Substitutions in a minibinder against toluene-4-monooxygenase system protein D

The target was toluene-4-monooxygenase system protein D from Pseudomonadota.

Target sequence: MKAEDANANDFVGPIISRGEMSDAVKEAVEIDNPDREKRTEETAAYVRIEARGECIITFKTMSEILGRKFSIGELERNMPGFAGFIRTDSDQVRFVSNKRH

Starting binder: GRLTINYNPDEGTYELEFEGRELTNGIVRIGNYLIRFMVLLDEEEGEFVVFVNVLEEDEDGKYYYVSSTQYTVEITGPELTVDVDLPLQ

The two are predicted to dock like this:
Amino acid sequence: MKAEDANANDFVGPIISRGEMSDAVKEAVEIDNPDREKRTEETAAYVRIEARGECIITFKTMSEILGRKFSIGELERNMPGFAGFIRTDSDQVRFVSNKRH
Amino acid sequence: GRLTINYNPDEGTYELEFEGRELTNGIVRIGNYLIRFMVLLDEEEGEFVVFVNVLEEDEDGKYYYVSSTQYTVEITGPELTVDVDLPLQ
Repeated sequence: MKAEDANANDFVGPIISRGEMSDAVKEAVEIDNPDREKRTEETAAYVRIEARGECIITFKTMSEILGRKFSIGELERNMPGFAGFIRTDSDQVRFVSNKRH
Repeated sequence: GRLTINYNPDEGTYELEFEGRELTNGIVRIGNYLIRFMVLLDEEEGEFVVFVNVLEEDEDGKYYYVSSTQYTVEITGPELTVDVDLPLQ
């Protein structure tokens, strides 16, 4: 039981500048990752938005929340960093905790 | 490598240098890698938070993120430095 707590640091996800985008991403992560443990860390400068093991943000969910077309470029302009490894597709972005090769 | 932040608190502006070279938009290219520095001011803590994103160019000329790390730098004067570890090999 306590031995598995060493993996509690496998939370992954984006770091978003505070504003409209951080609000939208927080909501999108809740919608797109319903069965994963989630956490946030908010500072005056940014919001860290994470899910355990994998964090998915679909562009459809983001567009619905924002009420406009959403592109990966808009995310990147508001994303100073992230935890984990990023995988970008045409319809979503995923943050994953393990880069196996 | 050594990142320098030249901070002007009276104007709320800063300039970045990496290994002695002034950066445009916080970007430096090293081989197939593009390094993007982003610096945010945390006024409550009196610190800069420095984000270092490493992107790698693939064979189609597109960039993919390889790593994202962050550093915290206490604001002690107009010139601040941080040694960043770039996983370039």

Every structure and outcome here was computed, and none was measured.

S68N, in the binder's sixth strand, made no real difference to predicted binding. Like serine, asparagine lay against the target's F82 and hydrogen-bonded to its backbone, so either small, neutral polar residue seemed to serve. The starting design remained the baseline.

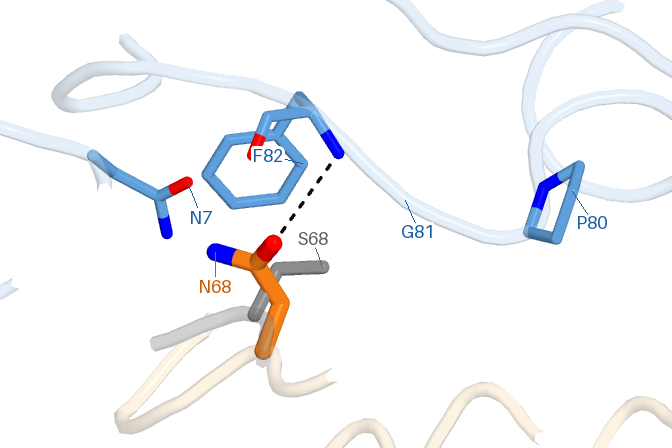
S68N near target G81 and F82, with the old side chain gray, the new one orange and target residues blue. Throughout, dashed lines are the polar contacts of just the one model drawn; the discussion ignores those that don't recur across predictions.

If tested, the R36H, S67D, S68A mutant should come out far behind the baseline. It could not be placed reliably on the target. Binder R36, in the fourth strand, had hydrogen-bonded to the backbone of target E76 and M79, which histidine may be too short to reach. However, alanine also removed the hydroxyl at 68, and S67D put a charge near target F82, so the cause was unclear.

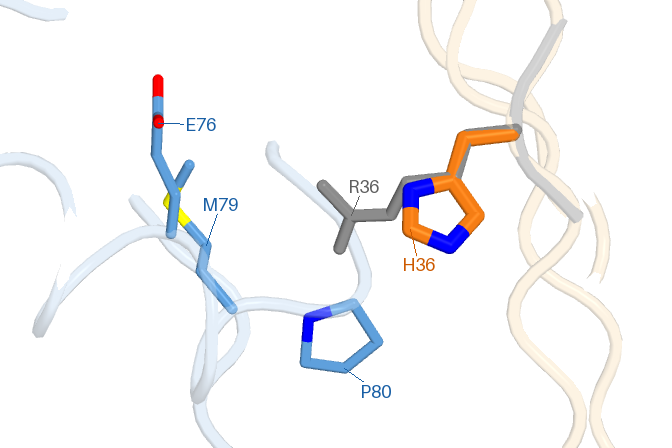
R36H overlaid on the earlier pose, near target E76, M79 and P80.

The modelled interaction was essentially unaffected by Q70D. On the sixth strand, glutamine's hydrogen bond to target R48 became a salt bridge. The charge pairing may only have repaid the cost of stripping water from aspartate, and the baseline kept Q70.

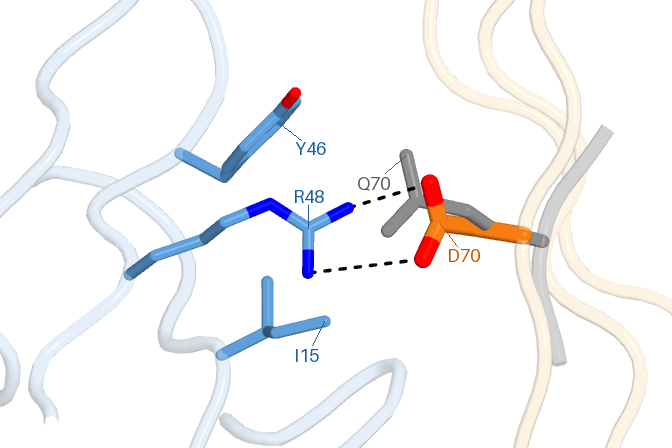
Q70D beside target I15, Y46 and R48.

According to the prediction, M38L, V66A and S68M together made the binder much worse at holding the target. No convincing complex emerged. Binder M38 had rested on target P80, while V66 only grazed target F85. Branched leucine may have fitted the proline poorly, or methionine may have been too bulky for the site at 68.

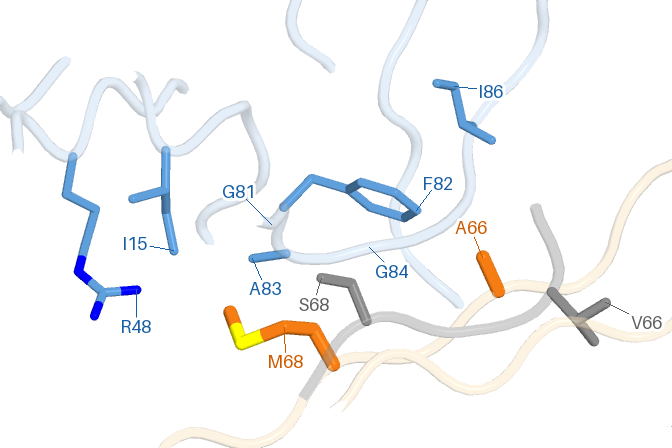
S68M and V66A, with target G81, F82 and I86 among the residues drawn.

Relative to the baseline, E44V with V54I made the predicted interaction stronger. Binder position 44, in a loop, touched target A44 before and after, and an alanine methyl group plausibly suits valine better than charged glutamate. Position 54, in the fifth strand, made no lasting contact with either side chain. Both substitutions entered the baseline.

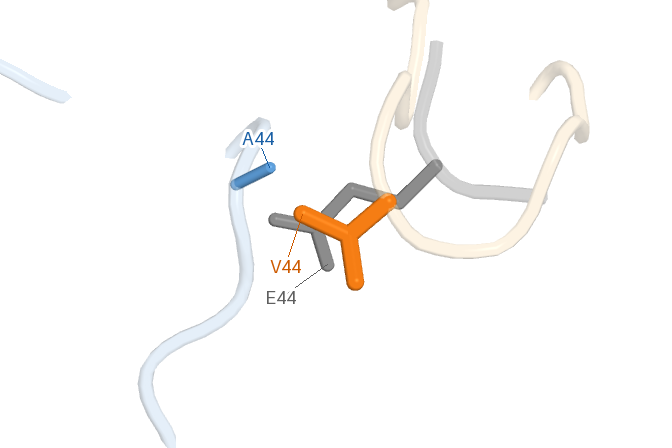
E44V beside target A44.

The computed consequence of L41K with S68D was weakened binding. The binder sat differently, and its light touch from position 41 to target A45 disappeared. D68 gave up serine's contacts with target F82, instead meeting A83 and forming a salt bridge with R48, but close to the target's negative E50. That repulsion and the lost backbone bond may have outweighed the new pairing. The baseline stood.

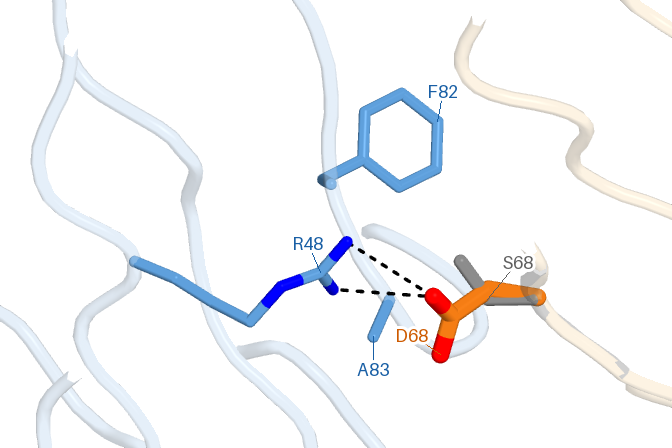
S68D with the old binder overlaid on the new pose, near target R48, F82 and A83.

E43P, Y65F and V66I together were predicted to improve binding. In the binder's loop, P43 settled against target A44, which glutamate had only brushed. On the sixth strand, F65 kept tyrosine's contacts with target F82 and I86 and added E76, while binder S68 gained contact with G81. I66 stayed clear of the target. Shedding the hydroxyl may have let the ring sit closer, and proline may have steadied the loop, but their contributions were not separable. All three were carried forward.

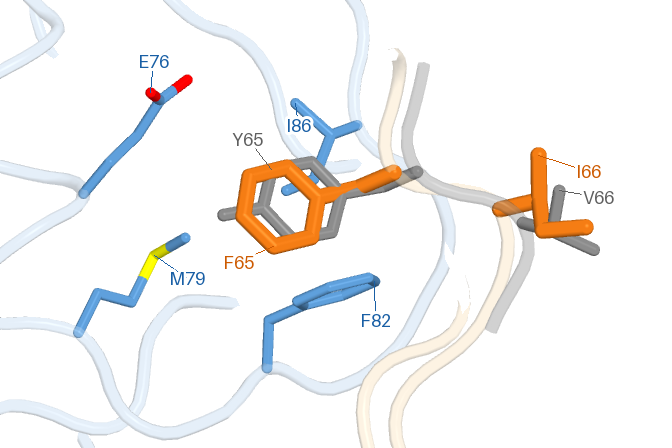
Y65F and V66I, with target E76, M79, F82 and I86.

The R36K, N53D mutant would be expected to fall far behind the baseline. Its position on the target was unresolved. Both original residues had bonded to target backbone, R36 at E76 and M79, and N53, from the fifth strand, at P80. Lysine keeps the charge but lacks arginine's spread of hydrogen-bond donors, and aspartate cannot donate to a carbonyl, so either could have been responsible.

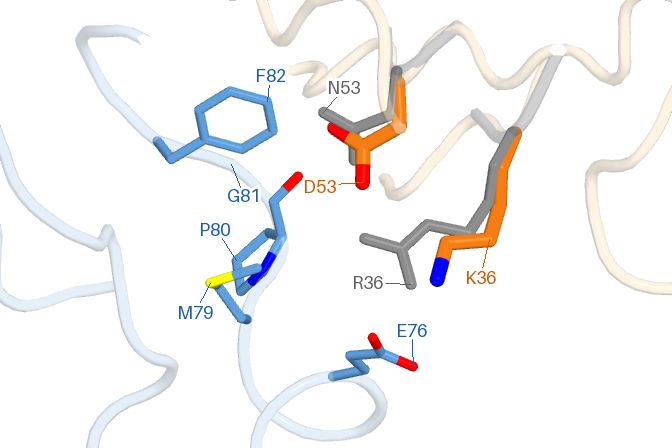
R36K and N53D overlaid on the earlier pose, near target E76, M79 and P80.

The predicted interaction suffered badly with N53Y alone. Again there was no dependable placement, this time traceable to one position. A large ring presumably could not reproduce the compact amide's hydrogen bond to the backbone of target P80.

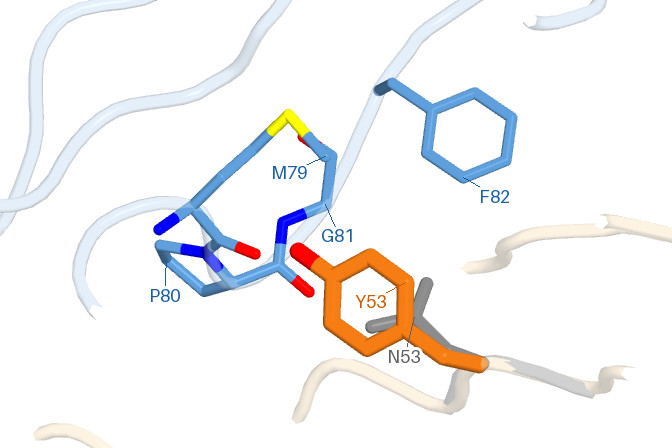
N53Y overlaid on the earlier pose, near target P80, G81 and F82.

In the model, L41Q, D42M and Q70K left the binder far less able to hold the target. No trustworthy arrangement was found. Binder L41 and D42 had only skimmed the target's T43 to A45 loop, whereas Q70 by then hydrogen-bonded to both Y46 and R48. Lysine facing that arginine was a plausible culprit, consistent with aspartate being tolerated, though it was not tried alone.

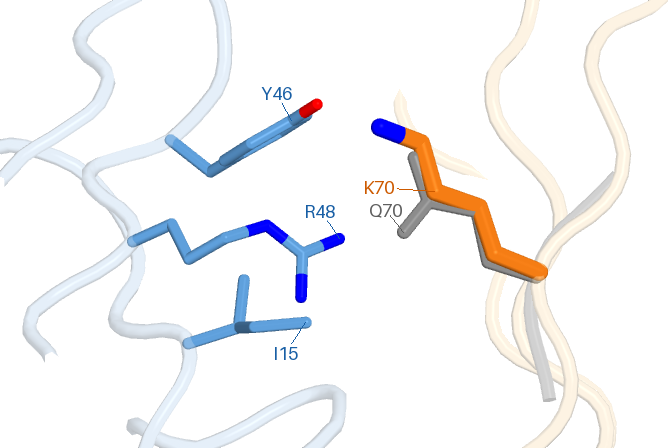
Q70K overlaid on the earlier pose, near target Y46 and R48.

V49H made the computed interaction stronger than the baseline's. This fifth-strand position lay against target Y46 with either residue, so the contacts did not explain the gain by themselves. A flat imidazole may simply meet a tyrosine ring better than valine does. H49 joined the baseline.

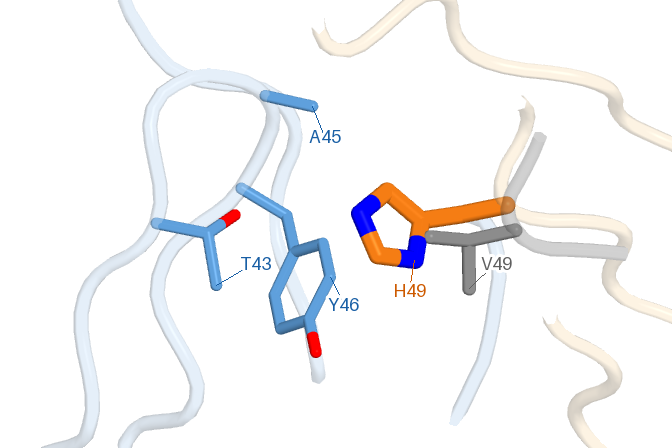
V49H beside target T43, A45 and Y46.

Reverting with V44E and H49V resulted in weaker predicted binding. The restored residues still touched target A44 and Y46, respectively, but binder F65 lost a contact it had acquired with target M79. This agreed with the earlier gains and suggested that these positions influenced seating elsewhere on the interface. The baseline kept V44 and H49.

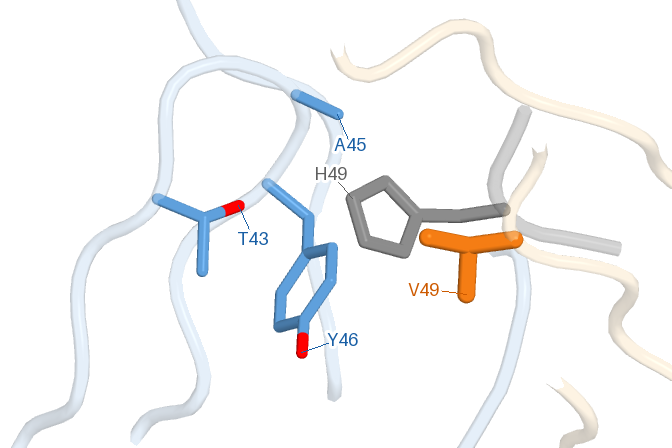
H49V beside target T43, A45 and Y46.

D42N, H49R and F51T together were predicted to impair binding severely. The complex could not be modelled with confidence. Binder F51, in the fifth strand, had been nestled against target I15, Y46 and P80, a largely nonpolar patch that threonine could hardly cover. Arginine also replaced the ring beside Y46, and D42 had been peripheral, but no substitution was isolated.

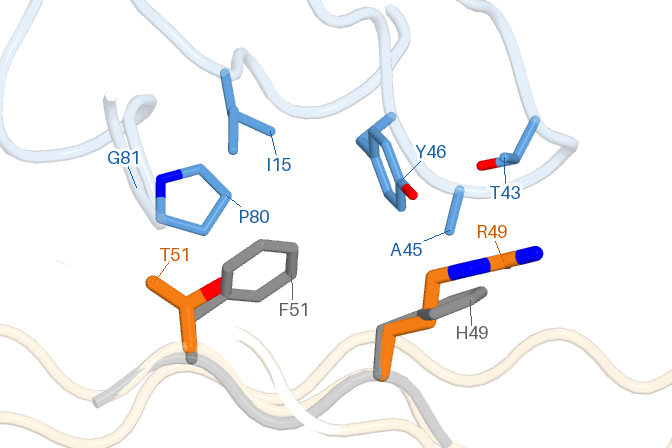
F51T and H49R overlaid on the earlier pose, near target I15, Y46 and P80.

In an experiment, the P43E, H49V, F65Y mutant should trail the baseline by a wide margin. E43 lost the loop's light contact with target A44, while V49 still met Y46. Y65 retained target F82 and I86 but not E76 or M79, and binder R36 lost its bond to the M79 backbone. This fitted the idea that the hydroxyl hinders close seating, although undoing V49H probably contributed too.

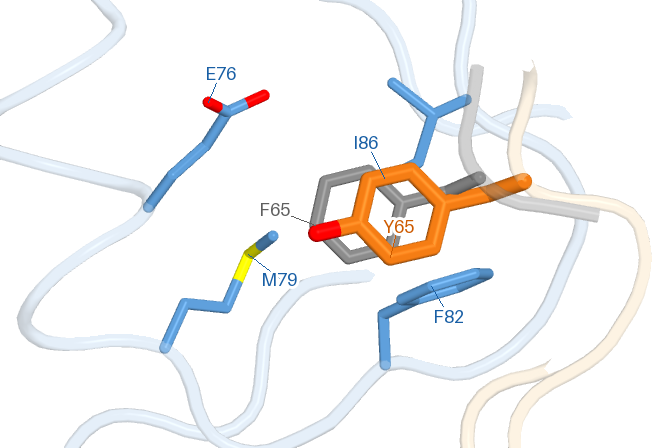
F65Y beside target E76, M79, F82 and I86.

With L40H, V44F and F65T, the modelled interaction suffered heavily. The binder found no well-defined position. Its L40, in the fourth strand, had leaned on target A45, Y46 and P80, and F65 had spanned E76, M79, F82 and I86. More polar residues at both sites probably eroded that hydrophobic contact, and phenylalanine may have been too large beside target A44.

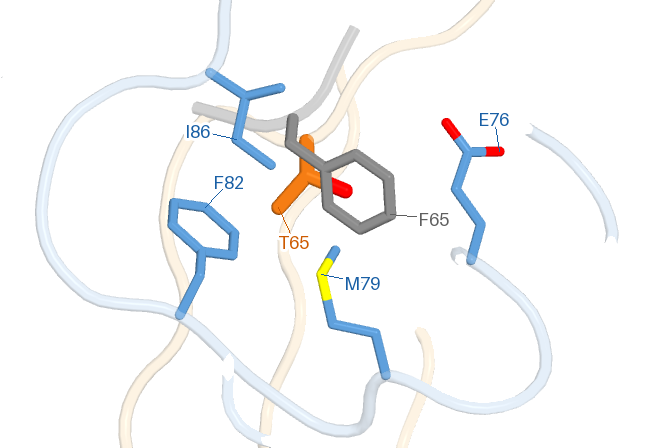
F65T overlaid on the earlier pose, near target E76, M79, F82 and I86.

The prediction had L41R with F51M holding the target much less well. This mutant also lacked a credible bound arrangement. Methionine is hydrophobic, but may not replace a rigid ring against target I15, Y46 and P80. Still, every mutant that replaced binder L41 fared worse, so that residue may have mattered more than its faint contact with target A45 implied.

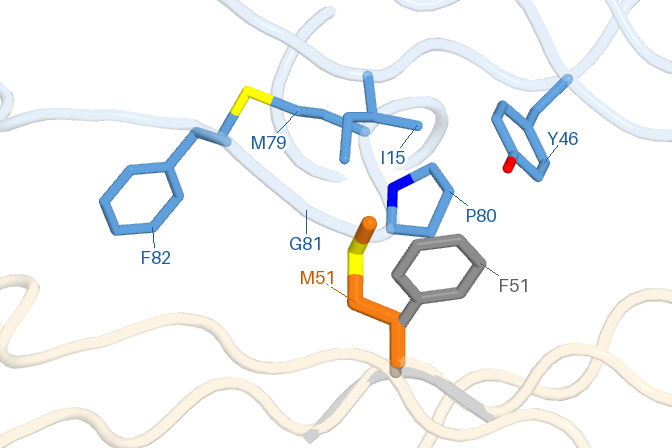
F51M overlaid on the earlier pose, near target I15, Y46 and P80.

The best design overall carried E43P, E44V, V49H, V54I, Y65F and V66I. Its interface was confidently modelled, and its predicted binding was far better than the starting design's.

Final binder: GRLTINYNPDEGTYELEFEGRELTNGIVRIGNYLIRFMVLLDPVEGEFHVFVNILEEDEDGKYYFISSTQYTVEITGPELTVDVDLPLQ

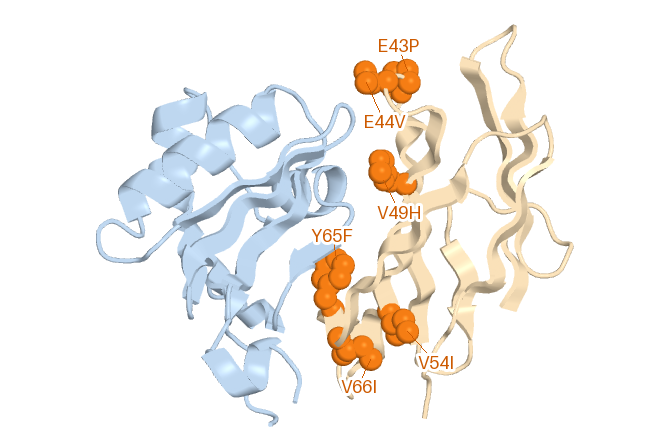
The final complex, with the target pale blue, the binder pale orange and side chains that differ from the start as orange spheres.

The predictions favored a binder that covers the target's nonpolar surface while hydrogen-bonding to its exposed backbone. That meant binder M38, L40 and aromatic F51 around target P80 and Y46, histidine over valine at 49, and phenylalanine at 65 against target M79, F82 and I86. Compact, nonpolar P43 and V44 suited target A44. The backbone bonds came from binder R36, N53 and serine or asparagine at 68, while glutamine or aspartate at 70 could face target R48.

The clearest thing to avoid was a bulky ring in place of N53. On evidence from combined substitutions only, the predictions also disfavored replacing binder R36, L41 or F51, putting polar residues at 40 or 65, and placing negative charge at 68 or positive charge at 70. New salt bridges to target R48 brought no predicted gain.